# Substitutions in a nanobody against bacteriohemerythrin

Target, bacteriohemerythrin from Pseudomonadota: MSLIKWTPEEFGTGIEQHDEEHKHLFGLLNGLHASVGTGERASIARSLDGLIAFVAQHFASEEENMRQVGYAALDQHLLEHNKLVKTCINLQQQFHAGQAVITEETTAFLRDWLKQHIPHIDRKYGPALSTLQP

Starting nanobody, numbered sequentially along the chain: QVQLVESGGGLVQPGGSLRLSCAASGFEFRGYDMNWYRQVPGQGLEWVTSINTQGFVIYADSVKGRFTVSRDNPKSTVSLQMNSLKPEDTGVYYCMAFSFGDFEFGHWGQGTQVTVSS

Backbone model:
Amino acid sequence: MSLIKWTPEEFGTGIEQHDEEHKHLFGLLNGLHASVGTGERASIARSLDGLIAFVAQHFASEEENMRQVGYAALDQHLLEHNKLVKTCINLQQQFHAGQAVITEETTAFLRDWLKQHIPHIDRKYGPALSTLQP
Amino acid sequence: QVQLVESGGGLVQPGGSLRLSCAASGFEFRGYDMNWYRQVPGQGLEWVTSINTQGFVIYADSVKGRFTVSRDNPKSTVSLQMNSLKPEDTGVYYCMAFSFGDFEFGHWGQGTQVTVSS
């Protein structure tokens, strides 16, 4: 059962690049969620590391586009991204140190964050960033 | 059963080019998003690029304009053309596949080493 599903109605930003990045992110999160169900530590580690690596680059991509167009709410957007990245890196470090486990509550937290962030924060950048699309 | 095998890595000078290939088997290739990641010395795992089932491509900012990903569904391969290589591109490059409908964790290859050094 998928944890989160991308639809244009709920998650579309109007920016094809970022919509495709969000779809990809959802796939990685659903993969991490499935790996939690197996209980196999190596699978969880690979899924977690791949997800976090993509999140970092995805946020950097959004931030650079917002910077290029002088997006007025960039600083507020950065704060939200930095909080999540910090949380994810801390969790990753604790997991690899054997000090935390990744659970279905972990993946539900990430799902809930995305369900709030993309429709209510990311979608707002659509008009501004559309000037960058060919 | 599922296999991803990367090839094409090597030693190259700054400004040079390499073409990586990933041969896939054991799954319905055209239904999977294909990805390149790299393990960079001292920096950990980085996502590099993805190509979805419809051929749409996304790139990390650090490789845009220099790297080109492509897929050949009949041959079940994904390729990464790397031009204008820099020392910071050095790392082990991994091919990875996942499917939205499969709900399994991703399938990873063994990696191929790319070294950019004068």
């Amino acid at each position: 059962m998928s944890l989160i599903k991308w639809t244009p109605e709920e998650f579309g930003t109007g920016i094809e690049q970022h919509d495709e990045e969000h779809k990809h992110l959802f796939g990685l999160l659903n993969g991490l969620h499935a790996s939690v169900g197996t209980g196999e530590r190596a699978s969880i580690a690979r899924s977690l590391d791949g997800l976090i690596a993509f999140v970092a680059q995805h946020f950097a991509s959004e931030e650079e586009n917002m910077r290029q167009v002088g997006y007025a709410a960039l600083d507020q957007h950065l704060l939200e991204h930095n909080k999540l990245v910090k949380t994810c890196i801390n969790l990753q470090q604790q997991f690899h140190a054997g000090q935390a486990v990744i659970t279905e509550e972990t993946t539900a937290f990430l799902r809930d964050w995305l369900k709030q962030h993309i429709p209510h924060i990311d979608r707002k950048y659509g008009p501004a960033l559309s000037t960058l699309q060919p | 059963q599922v296999q991803l095998v990367e090839s094409g890595g090597g030693l190259v000078q700054p400004g040079g080019s390499l073409r990586l290939s990933c041969a896939a088997s054991g799954f319905e290739f055209r239904g999977y998003d294909m990805n390149w990641y790299r393990q960079v010395p001292g920096q950990g795992l980085e996502w590099v690029t993805s190509i979805n089932t419809q051929g749409f491509v996304i790139y990390a900012d650090s490789v845009k304009g220099r790297f080109t990903v492509s897929r050949d569904n009949p041959k079940s391969t994904v390729s990464l053309q790397m031009n204008s290589l820099k020392p910071e591109d050095t790392g082990v490059y991994y091919c990875m596949a996942f499917s939205f409908g499969d709900f399994e964790f991703g399938h990873w290859g063994q990696g191929t080493q790319v070294t950019v050094s004068s």

All structures and outcomes reported here were predicted computationally and, though plausible, were not verified by measurement.

1. Under the F56->H substitution, interaction with the target was predicted to be disfavoured relative to the starting nanobody. In the binder's CDR2, F56 had rested against target E16 and E20, whereas histidine reached only E20. Binder F105 also lost its contact with target S43. The larger phenyl ring probably covered the carbon stems of the glutamates better than the smaller, more polar imidazole. The starting nanobody remained the template, the best design so far and the basis for the next.

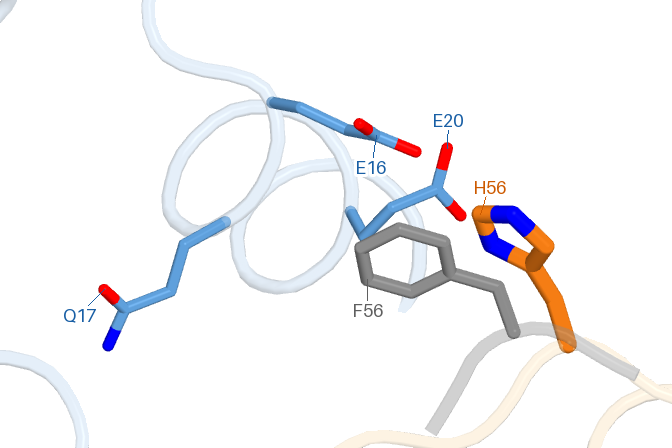
F56->H beside target E16, Q17 and E20, with the old side chain in gray, the new one in orange and target residues in blue. Here and below, any dashes link polar atoms that lie close in one sampled model; the discussion ignores those that don't recur across predictions.

2. For the N35->I design, predicted binding affinity declined sharply. N35, in the binder's CDR1, had formed a hydrogen bond with target H24. With isoleucine there, the nanobody could not be placed reliably on the target, so there were no new contacts to inspect. An isoleucine side chain cannot form that bond, and its branched shape may also have crowded the histidine. The substitution was dropped.

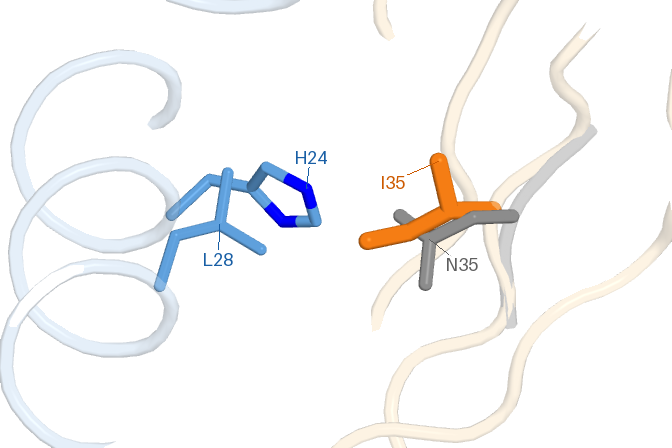
N35->I near target H24 and L28, with the variant laid onto the template's pose.

3. For D33->L/F98->I, modelled affinity for the target fell far below that of the template. Binder D33 in CDR1 had only grazed target H24, while F98 in CDR3 had lain across target H24, G27 and L28. The variant had no dependable binding geometry. Loss of the ring was a plausible cause, since a glycine such as G27 leaves room for a flat side chain to lie close to a helix. Neither substitution was tested alone, however, and neither was kept.

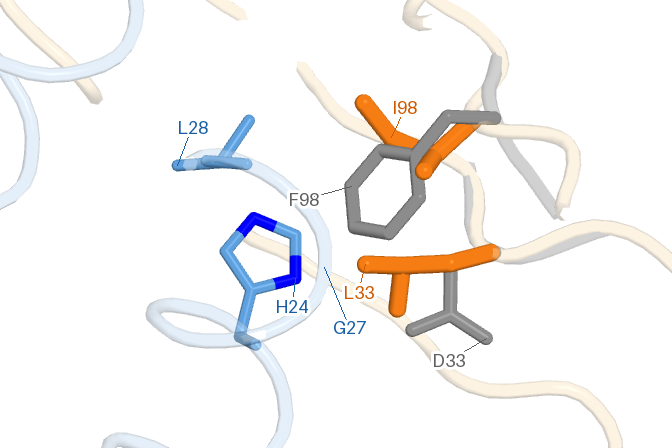
D33->L/F98->I superimposed on the template's pose, with target H24, G27 and L28.

4. With the binder carrying I58->L/F105->Y, its affinity for the target was predicted to rise. In CDR2, I58 had touched target E21, H24 and F54, and leucine touched E20, E21 and F54, preserving a hydrophobic contact with the target's ring. In CDR3, tyrosine kept the contacts of F105 with target S35 and S43 and added T38. A hydroxyl-bearing ring may have suited this patch of serine and threonine, although the gain could not be assigned to either substitution. This design became the template.

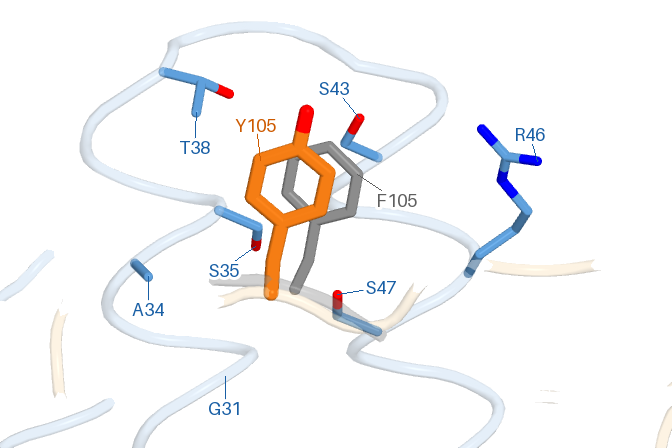
F105->Y among target residues including A34, S35, T38 and S43.

5. Under L58->F/Y105->D, interaction with the target was predicted to be strongly disfavoured. Binder L58 had fitted against target E20, E21 and F54, and binder Y105 against target S35, T38 and S43. No trustworthy arrangement of the new complex emerged. Phenylalanine may have been too bulky at 58, while aspartate at 105 exchanged a broad ring for a short, charged group. Either could have accounted for the result, and the template stayed as it was.

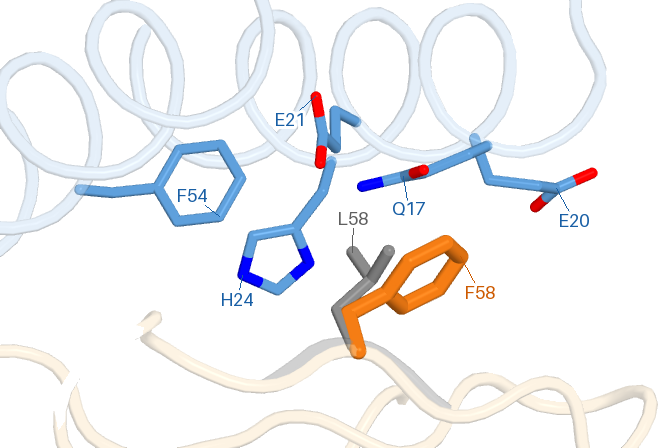
L58->F laid onto the template's pose, near target E20, E21, H24 and F54.

6. For the F98->G design, computed binding affinity declined steeply. Glycine removed the side chain that had covered target H24, G27 and L28, and the binder's position on the target became uncertain. This single substitution showed that F98 mattered in its own right. The likely reason was a gap left in the interface, perhaps compounded by a more flexible CDR3 backbone. F98 was retained.

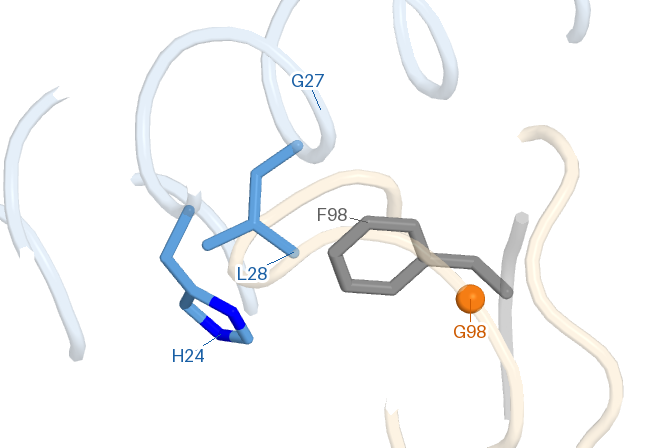
F98->G overlaid on the template's pose, facing target H24, G27 and L28.

7. For F56->H, now made on the template containing L58 and Y105, predicted affinity fell by a large margin. As in design 1, histidine stayed against target E20 but lost E16. This time the hydrogen bond from binder N52 to target E20 also disappeared, along with the contact between binder L58 and target F54. These wider losses suggested that F56 helped to seat the rest of CDR2. The template was unchanged.

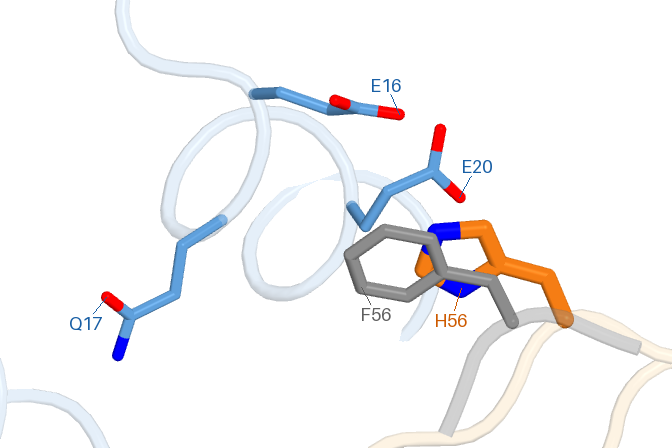
F56->H with target E16, Q17 and E20.

8. With the binder carrying G101->D, its affinity for the target was expected to rise. Neither glycine nor aspartate at this CDR3 position made a lasting contact with the target, so direct contacts did not explain the gain. Nearby, however, binder F103 newly met target M1 and S2. Replacing a flexible glycine may have biased the loop towards a shape that suited the target. D101 was carried forward in the new template.

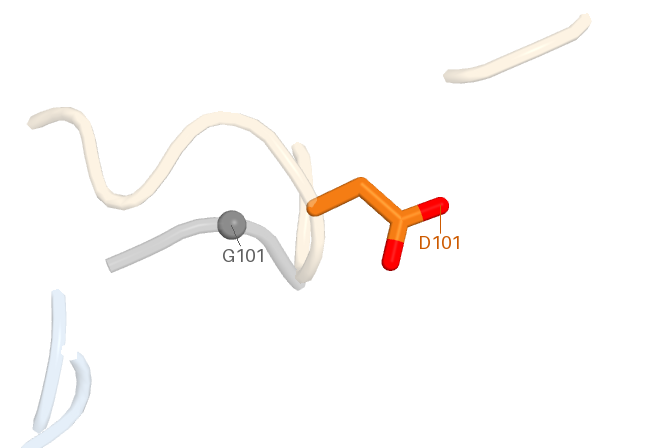
G101->D in the binder, with no target residue near enough to be drawn.

9. Under the F103->I substitution, interaction with the target was predicted to be essentially unaffected. Binder F103 had touched target M1 and S2, and isoleucine kept only S2. The contact with M1 therefore appeared to be worth little, as might be expected at a chain end, which is often mobile. With no clear gain, the template kept F103.

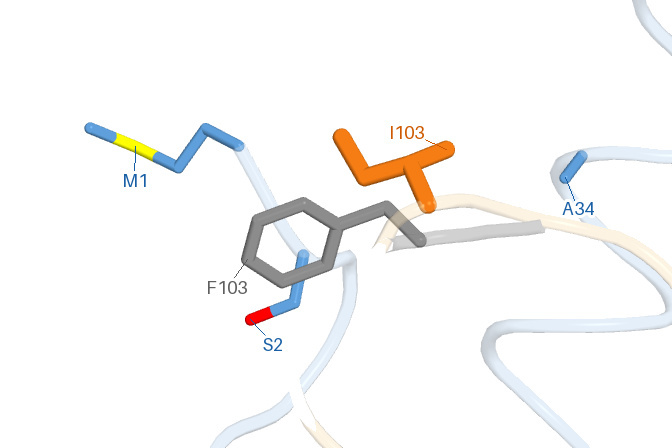
F103->I near target M1, S2 and A34.

10. For the G106->L design, predicted binding affinity improved. G106 in the binder's CDR3 had made only marginal contact with target S47, whereas leucine settled against L28, G31 and S47. It probably filled unused space beside the target's glycine and buried nonpolar surface on L28. Other contacts shifted too: binder E104 gained a hydrogen bond to target S2 and contacts with S2 and N30, while binder F103 left target M1 and S2, and binder Y37 left target A53. Some of the benefit may thus have come from rearrangement. This design became the template.

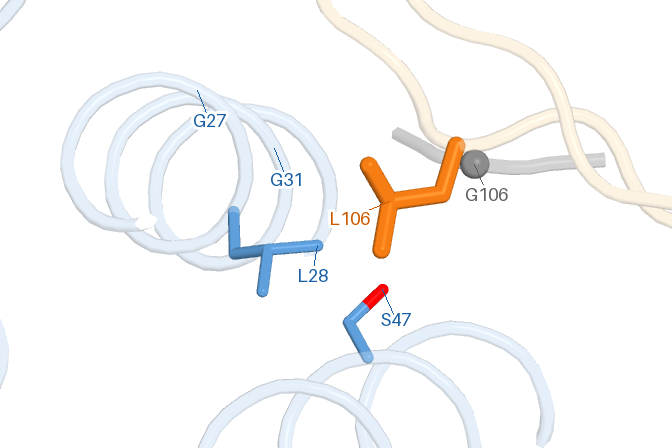
G106->L with target G27, L28, G31 and S47.

11. For L58->E/Y105->I, computed affinity relative to the template fell sharply. In the current template, binder L58 lay against target E21, H24 and F54, and binder Y105 against target A34 and T38. The variant could not be positioned with any certainty. Glutamate at 58 would have brought a negative charge close to target E21, and isoleucine at 105 lacked the reach and hydroxyl of tyrosine. Their separate effects were unresolved, and both were discarded.

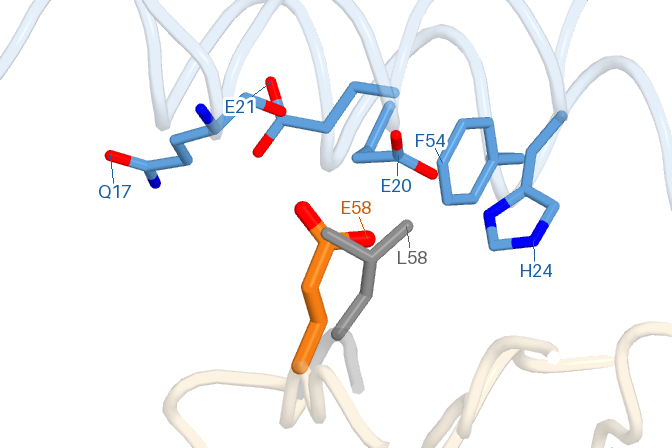
L58->E among target Q17, E20, E21, H24 and F54.

12. With the binder carrying L58->G, its affinity for the target was predicted to fall steeply. The side chain that had met target E21, H24 and F54 was gone, and no reliable complex was obtained. Because Y105 was untouched, this design isolated the importance of position 58, which seemed to need enough bulk to fill the space beside the target's F54. The template kept its leucine.

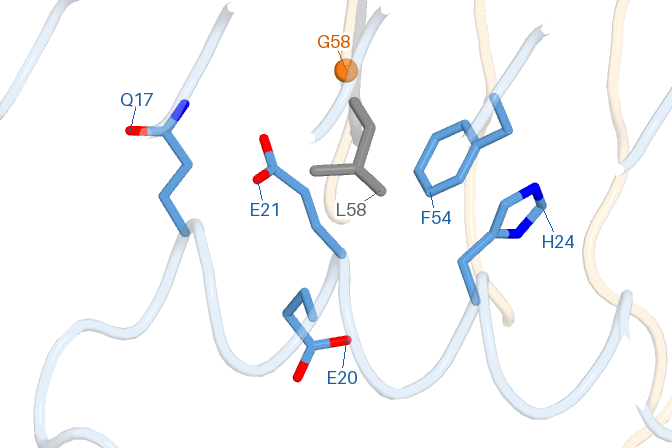
L58->G beside target E20, E21, H24 and F54.

13. Under N52->D/F98->L, the modelled interaction with the target was heavily disfavoured. N52 in the binder's CDR2 had formed a hydrogen bond with target E20. Aspartate, similar in shape but lacking the donor amide, instead set a negative charge next to that glutamate. Leucine at 98 still touched target G27 and L28 but no longer H24. Binder F100 gained a contact with target K23, but binder L58 and Y105 parted from target F54 and T38 respectively, and binder E104 lost its hydrogen bond to target S2. Charge repulsion and poorer coverage of H24 could both have contributed. Neither substitution was kept.

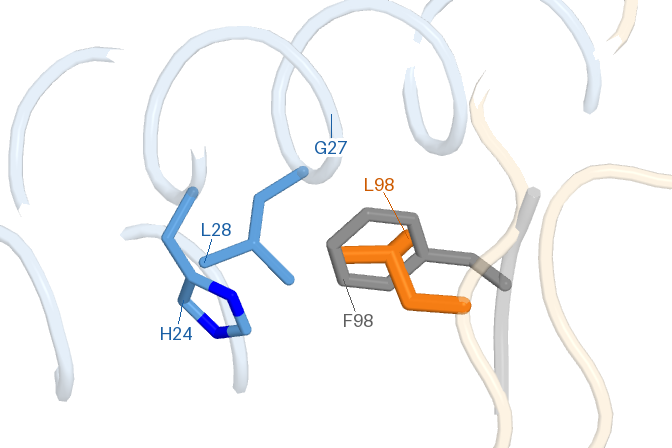
F98->L facing target H24, G27 and L28.

14. For the L58->Q design, predicted binding affinity declined greatly. Leucine had contacted target E21, H24 and F54, but with glutamine the binding geometry was poorly defined. Glutamine is uncharged and of broadly similar size, so neither repulsion nor missing bulk offered a good explanation. Together with design 12, this suggested that the position needed hydrophobic character as well as volume. L58 again stayed.

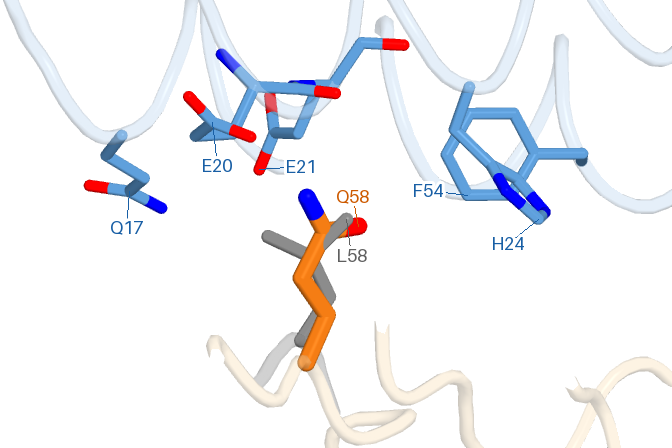
L58->Q with target Q17, E20, E21, H24 and F54.

15. For N52->H/E104->D, expected affinity for the target fell far below the template's. Binder N52 had been hydrogen-bonded to target E20, while binder E104 had bonded to target S2 and touched N30. The variant gave no dependable placement in which to check these contacts. Histidine may have been too large or wrongly angled to replace asparagine, and aspartate shortened the reach at 104, but this design alone could not separate the two. The template was retained.

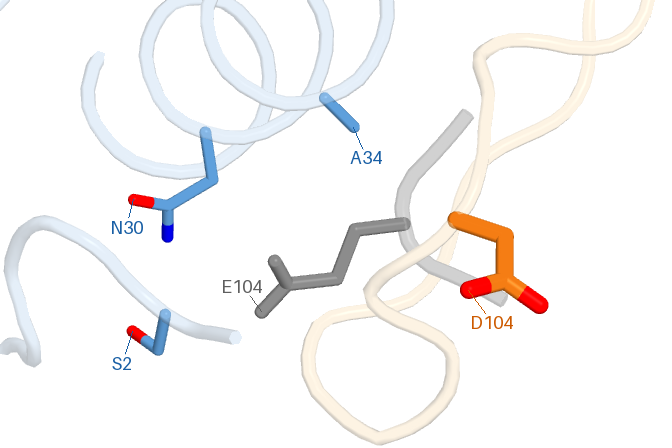
E104->D near target S2, N30 and A34.

16. With the binder carrying E104->D alone, its affinity for the target was predicted to hold about steady. Aspartate preserved the hydrogen bond to target S2 and the contacts with S2 and N30, so the shorter side chain apparently reached far enough. This pointed to N52->H as the likely cause of the loss in design 15, although a combined effect remained possible. The template kept E104.

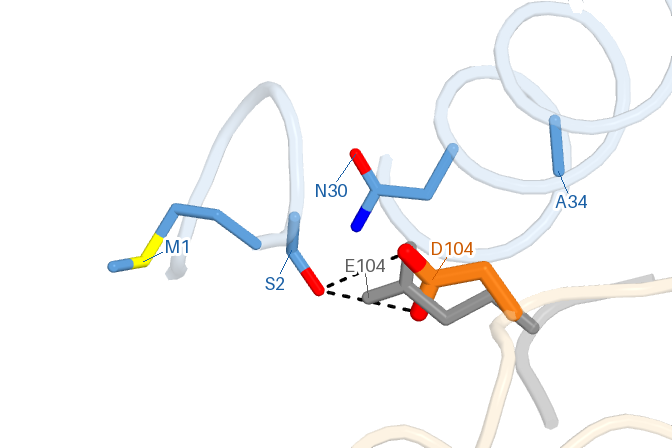
E104->D with target M1, S2, N30 and A34.

The best design overall was design 10, which carried I58->L/G101->D/F105->Y/G106->L. It was predicted to bind far better than the starting nanobody, and its interface was modelled with confidence.

Final sequence: QVQLVESGGGLVQPGGSLRLSCAASGFEFRGYDMNWYRQVPGQGLEWVTSINTQGFVLYADSVKGRFTVSRDNPKSTVSLQMNSLKPEDTGVYYCMAFSFDDFEYLHWGQGTQVTVSS

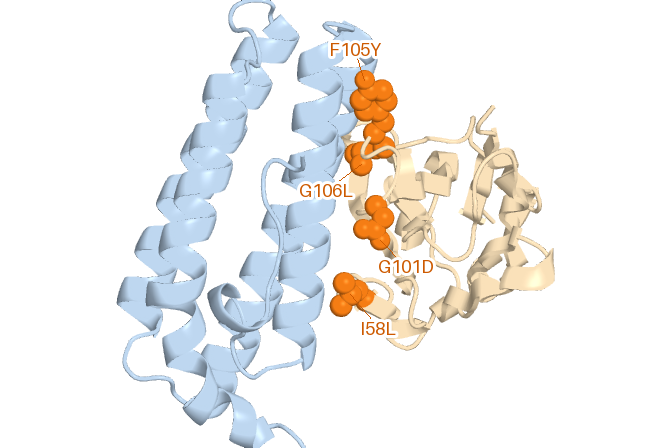
The whole final complex, with the target in pale blue, the binder in pale orange and the side chains that differ from the start as orange spheres.

The predictions favoured a binder that met this largely helical surface with well-placed polar groups among hydrophobic side chains. Target H24 was central, forming hydrogen bonds with binder N35 and S50 and lying against binder L58 and F98. Asparagine was preferred at 35 and also at 52, where it bonded to target E20. Phenylalanine was preferred at 56, over target E16 and E20, and at 98, over target H24, G27 and L28. Position 58 called for a medium-sized aliphatic side chain, leucine or isoleucine, against target F54. Binder framework residues Y37, L45, W47 and W108 covered the target from R46 to Q57, but they, like binder S50 and F100, were never varied.

CDR3 offered room for predicted gains. Leucine was favoured over glycine at 106, where it reached target L28, G31 and S47, and aspartate over glycine at 101, perhaps through loop shape. Tyrosine at 105 belonged to a favoured pair with L58, while isoleucine at 103 and aspartate at 104 made little difference. The predictions argued against isoleucine at 35, histidine at 56, glycine or a polar side chain at 58, and loss of the ring at 98. Less directly, from paired substitutions, they also argued against histidine at 52 and against acidic side chains facing target E20 and E21.